The target was a ketosteroid isomerase homolog from Rhodoferax.

Target sequence: MPKAKLQAATVGGSADDTEAAFYDALQNGDIDKLMACWADEDDVVCVHPGGARMVGVAAVRAGFDAMFSQGRIRAWPEHVRKVEALGSAVHNLVERIEVMTADGPREAFAVATNVYHKTAQGWRMVAHHASPGTGQDMLEQNAAPTLLH

Starting minibinder sequence: MSEEEIDEILVQEQLNAFFALSGYIGELKLRGVDPDETRRRARRFADRQRERIDALARELRRQ

Computed backbone of the complex, before any changes:
Amino acid sequence: MPKAKLQAATVGGSADDTEAAFYDALQNGDIDKLMACWADEDDVVCVHPGGARMVGVAAVRAGFDAMFSQGRIRAWPEHVRKVEALGSAVHNLVERIEVMTADGPREAFAVATNVYHKTAQGWRMVAHHASPGTGQDMLEQNAAPTLLH
Amino acid sequence: MSEEEIDEILVQEQLNAFFALSGYIGELKLRGVDPDETRRRARRFADRQRERIDALARELRRQ
């Protein structure tokens, strides 16, 4: 599938399409594709784990642009849970994140809530809020006692 | 605390520091801080984060 055709299909189609485009752009460091996922609204907001609260398209762009100049963010959404209404969608998910260390690549995790609105141009992200996670967030709910300790 | 648990904490703190640094640089650029000063401030910030994480590692291993 050509990249241009995929990009066109993922902007405006559904919240799922926009989410897939967001994480693909993040993994590839593609600032233009990433910002195409966001609504052009004054109060869009992005909060990264342990990071600053970025409000507005300009701040969100500046934050991601700085991030891409520092290195790649290789994050994969997993265990996506969805609450949907007419014209809005809230996705809660676990991000599995690759971190390069002195000993090679290691994994870290974040728990993210992504909010999407249906706009005149299609579905767009209006919020990305993530907090630090753990390897236990990647484990589905099970009866094993270790999840409670 | 196991060595694996310590490693998980430290890897998470490295990720937090990466996001914090990226946000800091973004804010400086939005405010119009010139590129050389931005680089100087970013370096000091990164050094302090590395020092904080190293100190945390030593503390966790003492317990």

All structures and outcomes below were computed, and none was confirmed by experiment.

## Trial 1: F18E

What F18E produced was weaker predicted binding than the starting design. In the binder's first helix, F18 had rested against target M67, Q70, G71 and I73, whereas glutamate found no lasting partner. Binder S22 gained a contact with target A66, but this apparently could not make up for removing an aromatic ring from a largely nonpolar patch. The starting design remained the parent sequence.

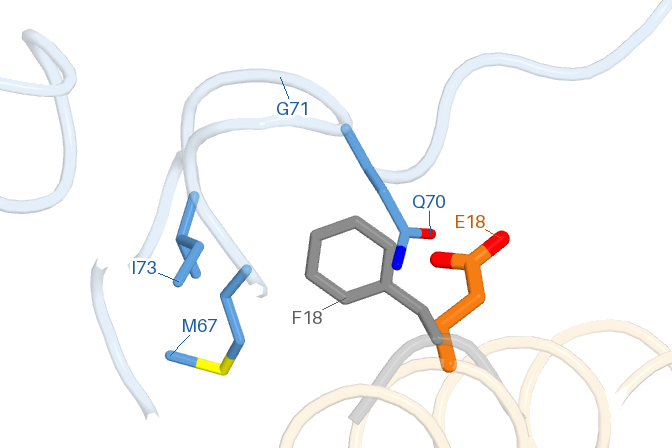
F18E, with the old side chain in gray, the new one in orange and target M67, Q70, G71 and I73 in blue. Dashes in these pictures mark polar contacts in a single prediction; some don't hold up in repeat predictions, and the text doesn't count them.

## Trial 2: Q14Y+F19V

Applied to this binder, Q14Y+F19V was predicted to be detrimental to binding. Binder Q14 had only grazed target T101, while tyrosine lay against it and hydrogen-bonded to the A102 backbone. Binder F19 had covered target H48, P49 and M67, but valine reached only H48. The smaller side chain at 19 was a plausible cause, although the two swaps were not separated.

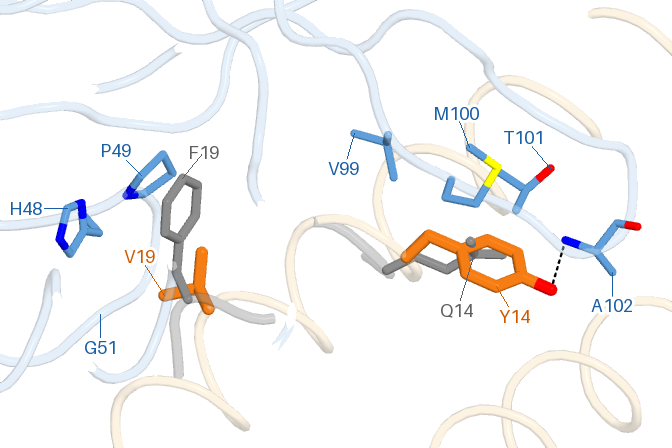
Q14Y+F19V with target H48, P49, V99, T101 and A102.

## Trial 3: G23Q

The binder with G23Q was predicted to outbind the parent sequence. Glycine at this first-helix position had made no lasting contact. Glutamine reached a target loop, settling against A52 and M54 and hydrogen-bonding to the A52 backbone. The added reach may have helped, as may replacing glycine with a residue better suited to a helix. G23Q was carried forward.

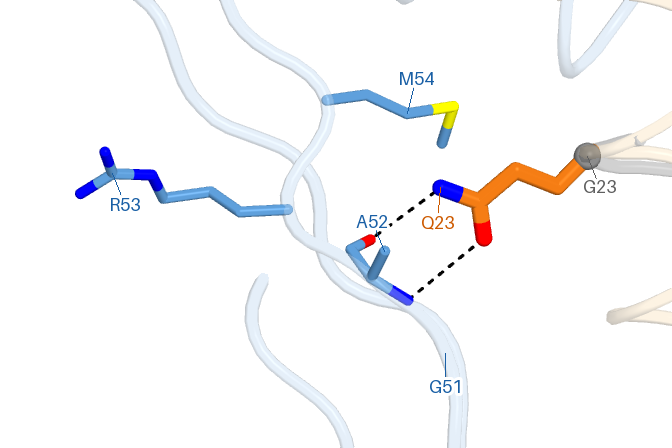
G23Q beside target G51, A52, R53 and M54.

## Trial 4: L15K+F18L

Carrying L15K+F18L, the design was modelled as a far weaker binder than the parent sequence. Binder L15 had sat on target strand residues I97, V99 and A108, and binder F18 on the patch around target M67. The variant could not be placed reliably on the target, so its contacts were unknown. Two nonpolar contact points had changed at once, and this trial alone could not apportion the loss.

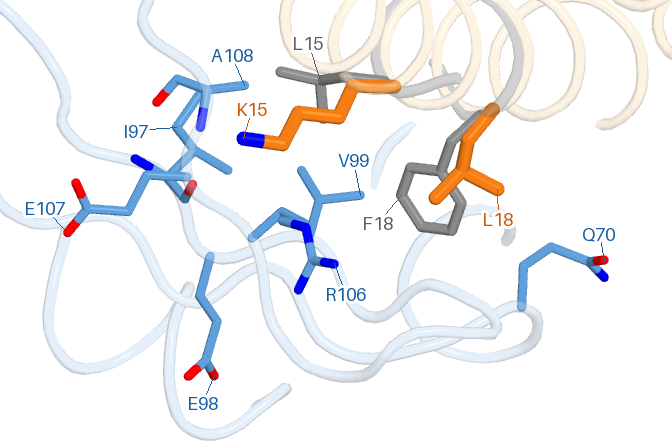
L15K+F18L laid onto the earlier design's pose, with target Q70, I97, V99 and A108.

## Trial 5: L15Q

For the L15Q variant, the computed verdict was detrimental. Glutamine still met target I97, V99 and A108, as leucine had. Binder Q12 and N16 gained contacts nearby, while binder F19 lost target H48 and binder Q23 lost target M54. A polar amide probably suited those three nonpolar strand residues less well than leucine did, even though it reached them.

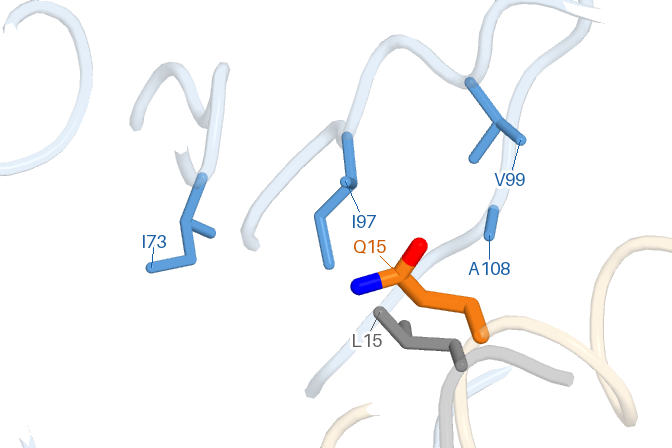
L15Q among target I73, I97, V99 and A108.

## Trial 6: L15F

With L15F present, the binder's hold on the target was predicted to loosen greatly. Phenylalanine kept leucine's partners, target I97, V99 and A108, and binder Q12 gained contacts with target A108 and F109. The contacts did not explain so large a drop. One possibility was that a broad, rigid ring fitted the site poorly despite being nonpolar.

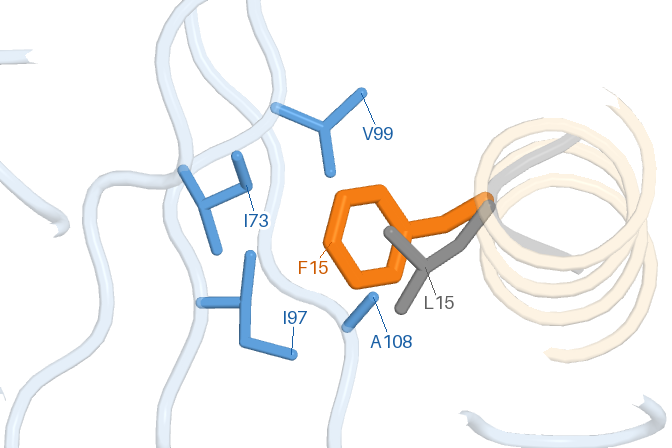
L15F with target I73, I97, V99 and A108.

## Trial 7: L15K

What L15K produced on its own was far weaker predicted binding. Leucine's seat on target I97, V99 and A108 gave way to a model too uncertain for contacts to be read. Lysine may have brought its charge onto that surface without finding compensating hydrogen bonds. This swap alone sufficed for a large loss like that in trial 4, leaving the effect of F18L unknown.

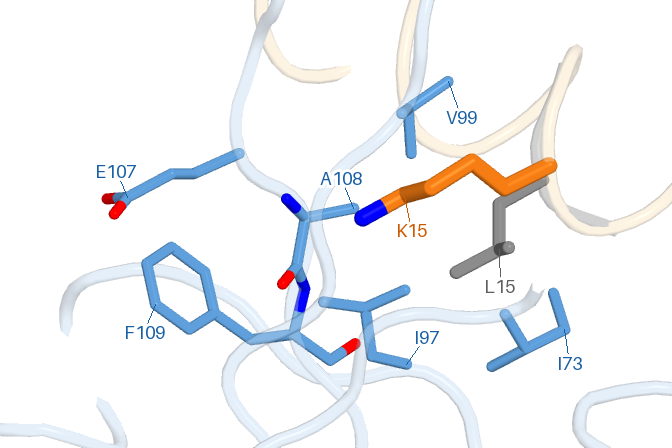
L15K laid onto the earlier design's pose, near target I97, V99, A108 and F109.

## Trial 8: F19M+G26R

Applied together, F19M+G26R were predicted to be severely detrimental to binding. Binder F19 had lain against target H48, P49, M67 and I73, and binder G26 had skimmed target helix residues A62, G63 and A66. No trustworthy arrangement emerged for the variant. Flexible methionine may have replaced the ring poorly, or arginine may have crowded the target helix, but neither swap was tested alone.

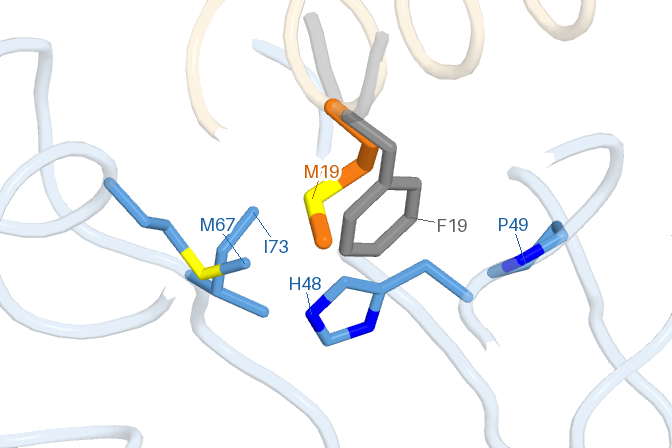
F19M laid onto the earlier design's pose, with target H48, P49, M67 and I73.

## Trial 9: G26A+K29R

The binder with G26A+K29R outperformed the parent sequence in predicted binding. Alanine turned glycine's glancing approach into a steady contact with target A62. Binder K29 had lacked a regular partner, and arginine only brushed target D65, A66 and S69. Meanwhile binder Q23 lost its contacts with target A52, hydrogen bond included, and binder L30 lost target A58.

The added methyl group may have filled a small gap and steadied the helix, but the gain could be credited only to the pair. Both swaps joined G23Q in the parent sequence.

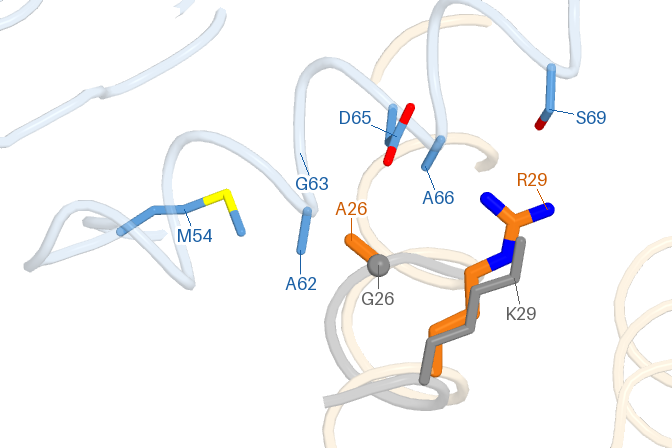
G26A+K29R facing target A62, G63, D65, A66 and S69.

## Trial 10: R44D

Carrying R44D, the design was expected to bind about as well as the parent sequence. Position 44 lay in the binder's second helix, where neither arginine nor aspartate engaged the target, which probably explained why reversing the charge mattered so little. Binder F19 lost touch with target H48 at no evident cost. The swap was not kept.

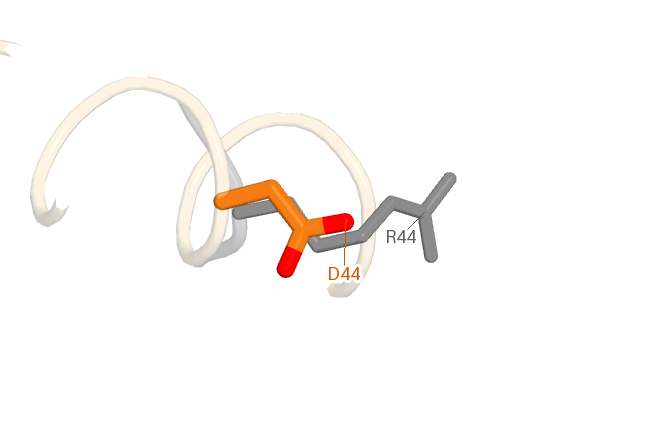
R44D, with no target residue close enough to be drawn.

## Trial 11: L15R

For the L15R variant, the computed verdict was inconsequential. Arginine kept target I97 and A108, gave up V99, and extended to F109 and P132, hydrogen-bonding to the backbones of F109 and G133. Binder F19 also picked up target I97.

Arginine's aliphatic stem may have stood in for leucine while its charged tip found polar partners, a combination not seen with glutamine or lysine. Those had been tried on an earlier parent sequence, however, so the comparison was imperfect. L15 stayed.

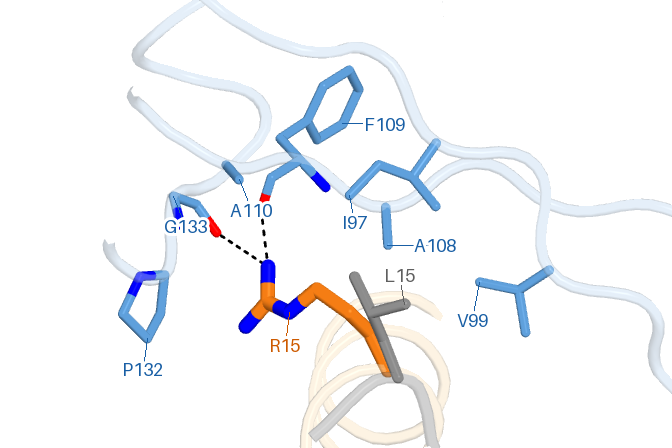
L15R with target I97, V99, A108, F109, P132 and G133.

## Trial 12: Q14K

With Q14K present, the binder's grip was predicted to hold about steady. Lysine leaned on target V99 as glutamine had, and added a hydrogen bond to the M100 backbone. Such a bond may earn little when water can satisfy the same groups. The parent sequence kept Q14.

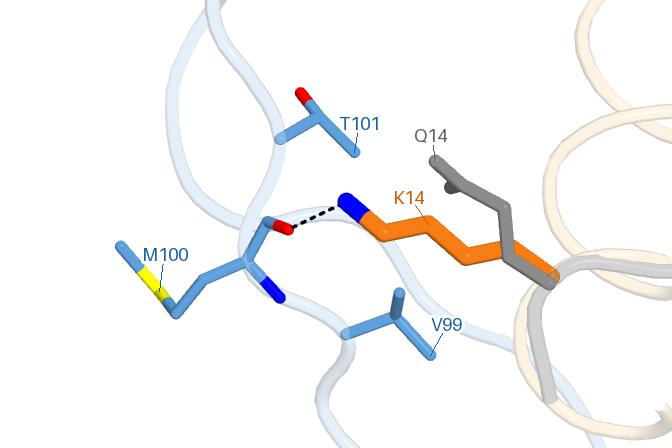
Q14K beside target V99, M100 and T101.

## Trial 13: Q12R+A20R

What Q12R+A20R produced was essentially unaltered predicted binding. Binder Q12 had made only faint contact with target A108, F109, P132 and G133, and arginine merely grazed G133. Binder position 20 had no steady partner before or after. Both sites seemed peripheral, and neither swap was retained.

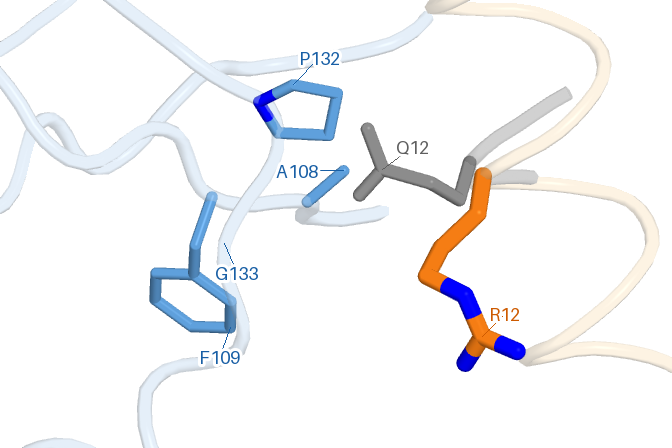
Q12R near target A108, F109, P132 and G133.

## Trial 14: V11Q

Applied to this binder, V11Q was predicted to harm binding. Valine had nestled against target V99 and R106, and glutamine kept only R106. Losing the nonpolar contact with V99 was the likely cost, suggesting that a compact hydrophobic side chain suited this part of the target's strands. V11 stayed.

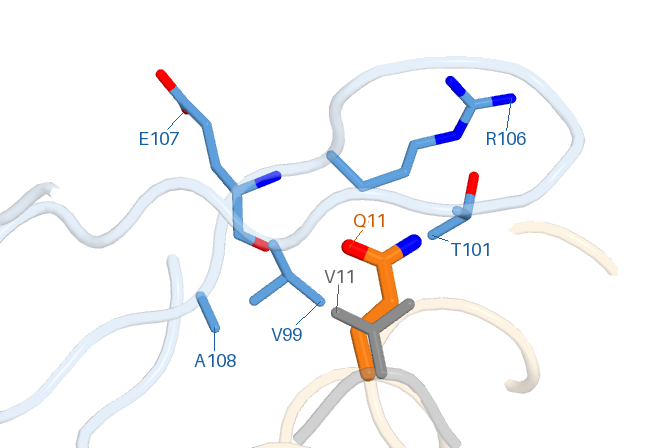
V11Q with target V99, T101, R106 and A108.

## Trial 15: E8R

The binder with E8R roughly matched the parent sequence in predicted binding. Glutamate had made no lasting contact, while arginine reached target L139. Binder D7 also formed a salt bridge with target R106, binder Q23 met target G51, and binder F19 lost target H48. The new contacts near the start of the helix were perhaps too exposed to add much, and the swap was set aside.

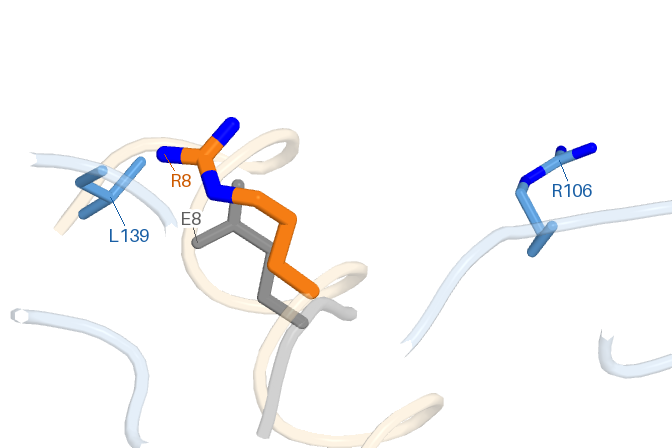
E8R with target R106 and L139.

## Trial 16: D7E+Q14I

Carrying D7E+Q14I, the design was modelled as much the same in binding strength as the parent sequence. Binder D7 had been in marginal contact with target R106, and the longer glutamate sat near the similarly negative target D103. At binder position 14, isoleucine preserved the contact with target V99. Either both swaps mattered little or their effects offset each other, and neither was carried forward.

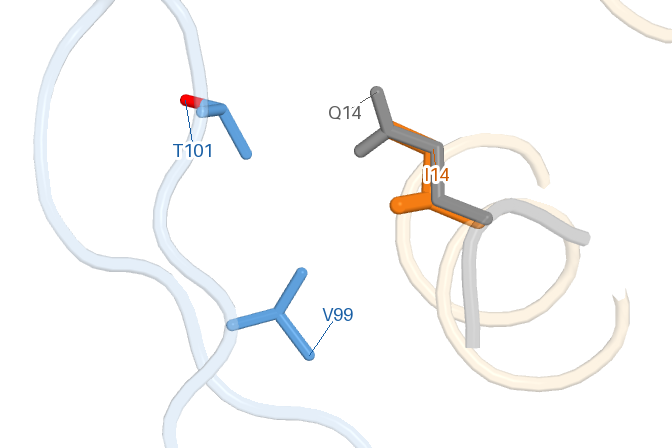
Q14I beside target V99 and T101.

## Trial 17: F18T+I25V

For the F18T+I25V variant, the computed verdict was detrimental. Threonine kept none of binder F18's contacts with target M67, Q70 and I73. Valine at binder position 25 held on to target A66 but no longer reached Q70. Gains elsewhere, including a hydrogen bond from binder Q12 to the target G133 backbone, evidently did not compensate. Losing the ring was a likely contributor given trial 1, though neither swap was isolated.

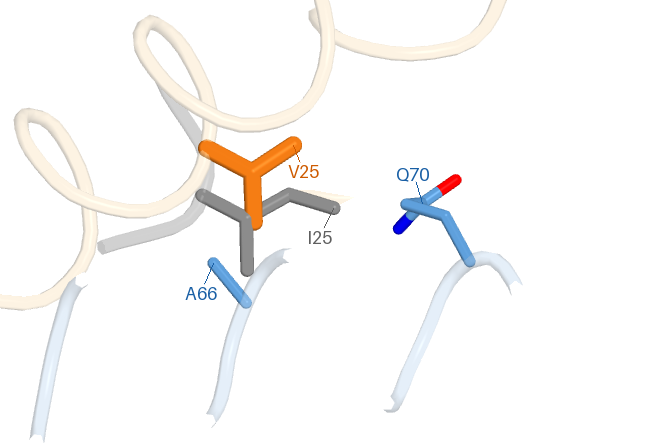
I25V next to target A66 and Q70.

## The resulting design

The best design overall was that of trial 9, carrying G23Q+G26A+K29R. It was predicted to bind far better than the starting design, and its interface was modelled with confidence.

Final sequence: MSEEEIDEILVQEQLNAFFALSQYIAELRLRGVDPDETRRRARRFADRQRERIDALARELRRQ

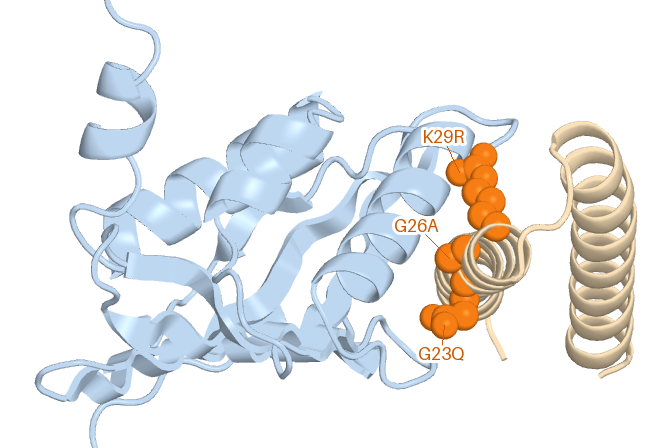
The whole final complex, with the target in pale blue, the binder in pale orange and the G23Q, G26A and K29R side chains as orange spheres.

## What this target wanted from a binder

The predictions favored a largely nonpolar face along the binder's first helix. At one end, binder V11 and L15 covered target strand residues I97, V99, R106 and A108. In the middle, binder F18 met target M67, Q70 and I73, and binder F19 met target H48, P49 and M67. Aromatic rings appeared preferable at both, although F19 was only ever changed alongside another residue. Binder L21, S22, I25, A26 and L30 continued the interface along the target helix from A62 to Q70.

The favored swaps were glutamine in place of glycine at binder position 23, although its initial contacts did not persist, and a small alanine at 26 together with arginine at 29. New contacts from binder positions 8 and 14 brought no predicted gain, nor did the swaps at 7, 12, 20 and 44.

The predictions argued against glutamine at binder position 11, glutamate at 18, and the pairs Q14Y+F19V, F19M+G26R and F18T+I25V. Position 15 was selective in ways that polarity alone did not capture: glutamine was worse, and lysine and phenylalanine far worse. It favored leucine, matched only by an arginine that could reach the target's backbone.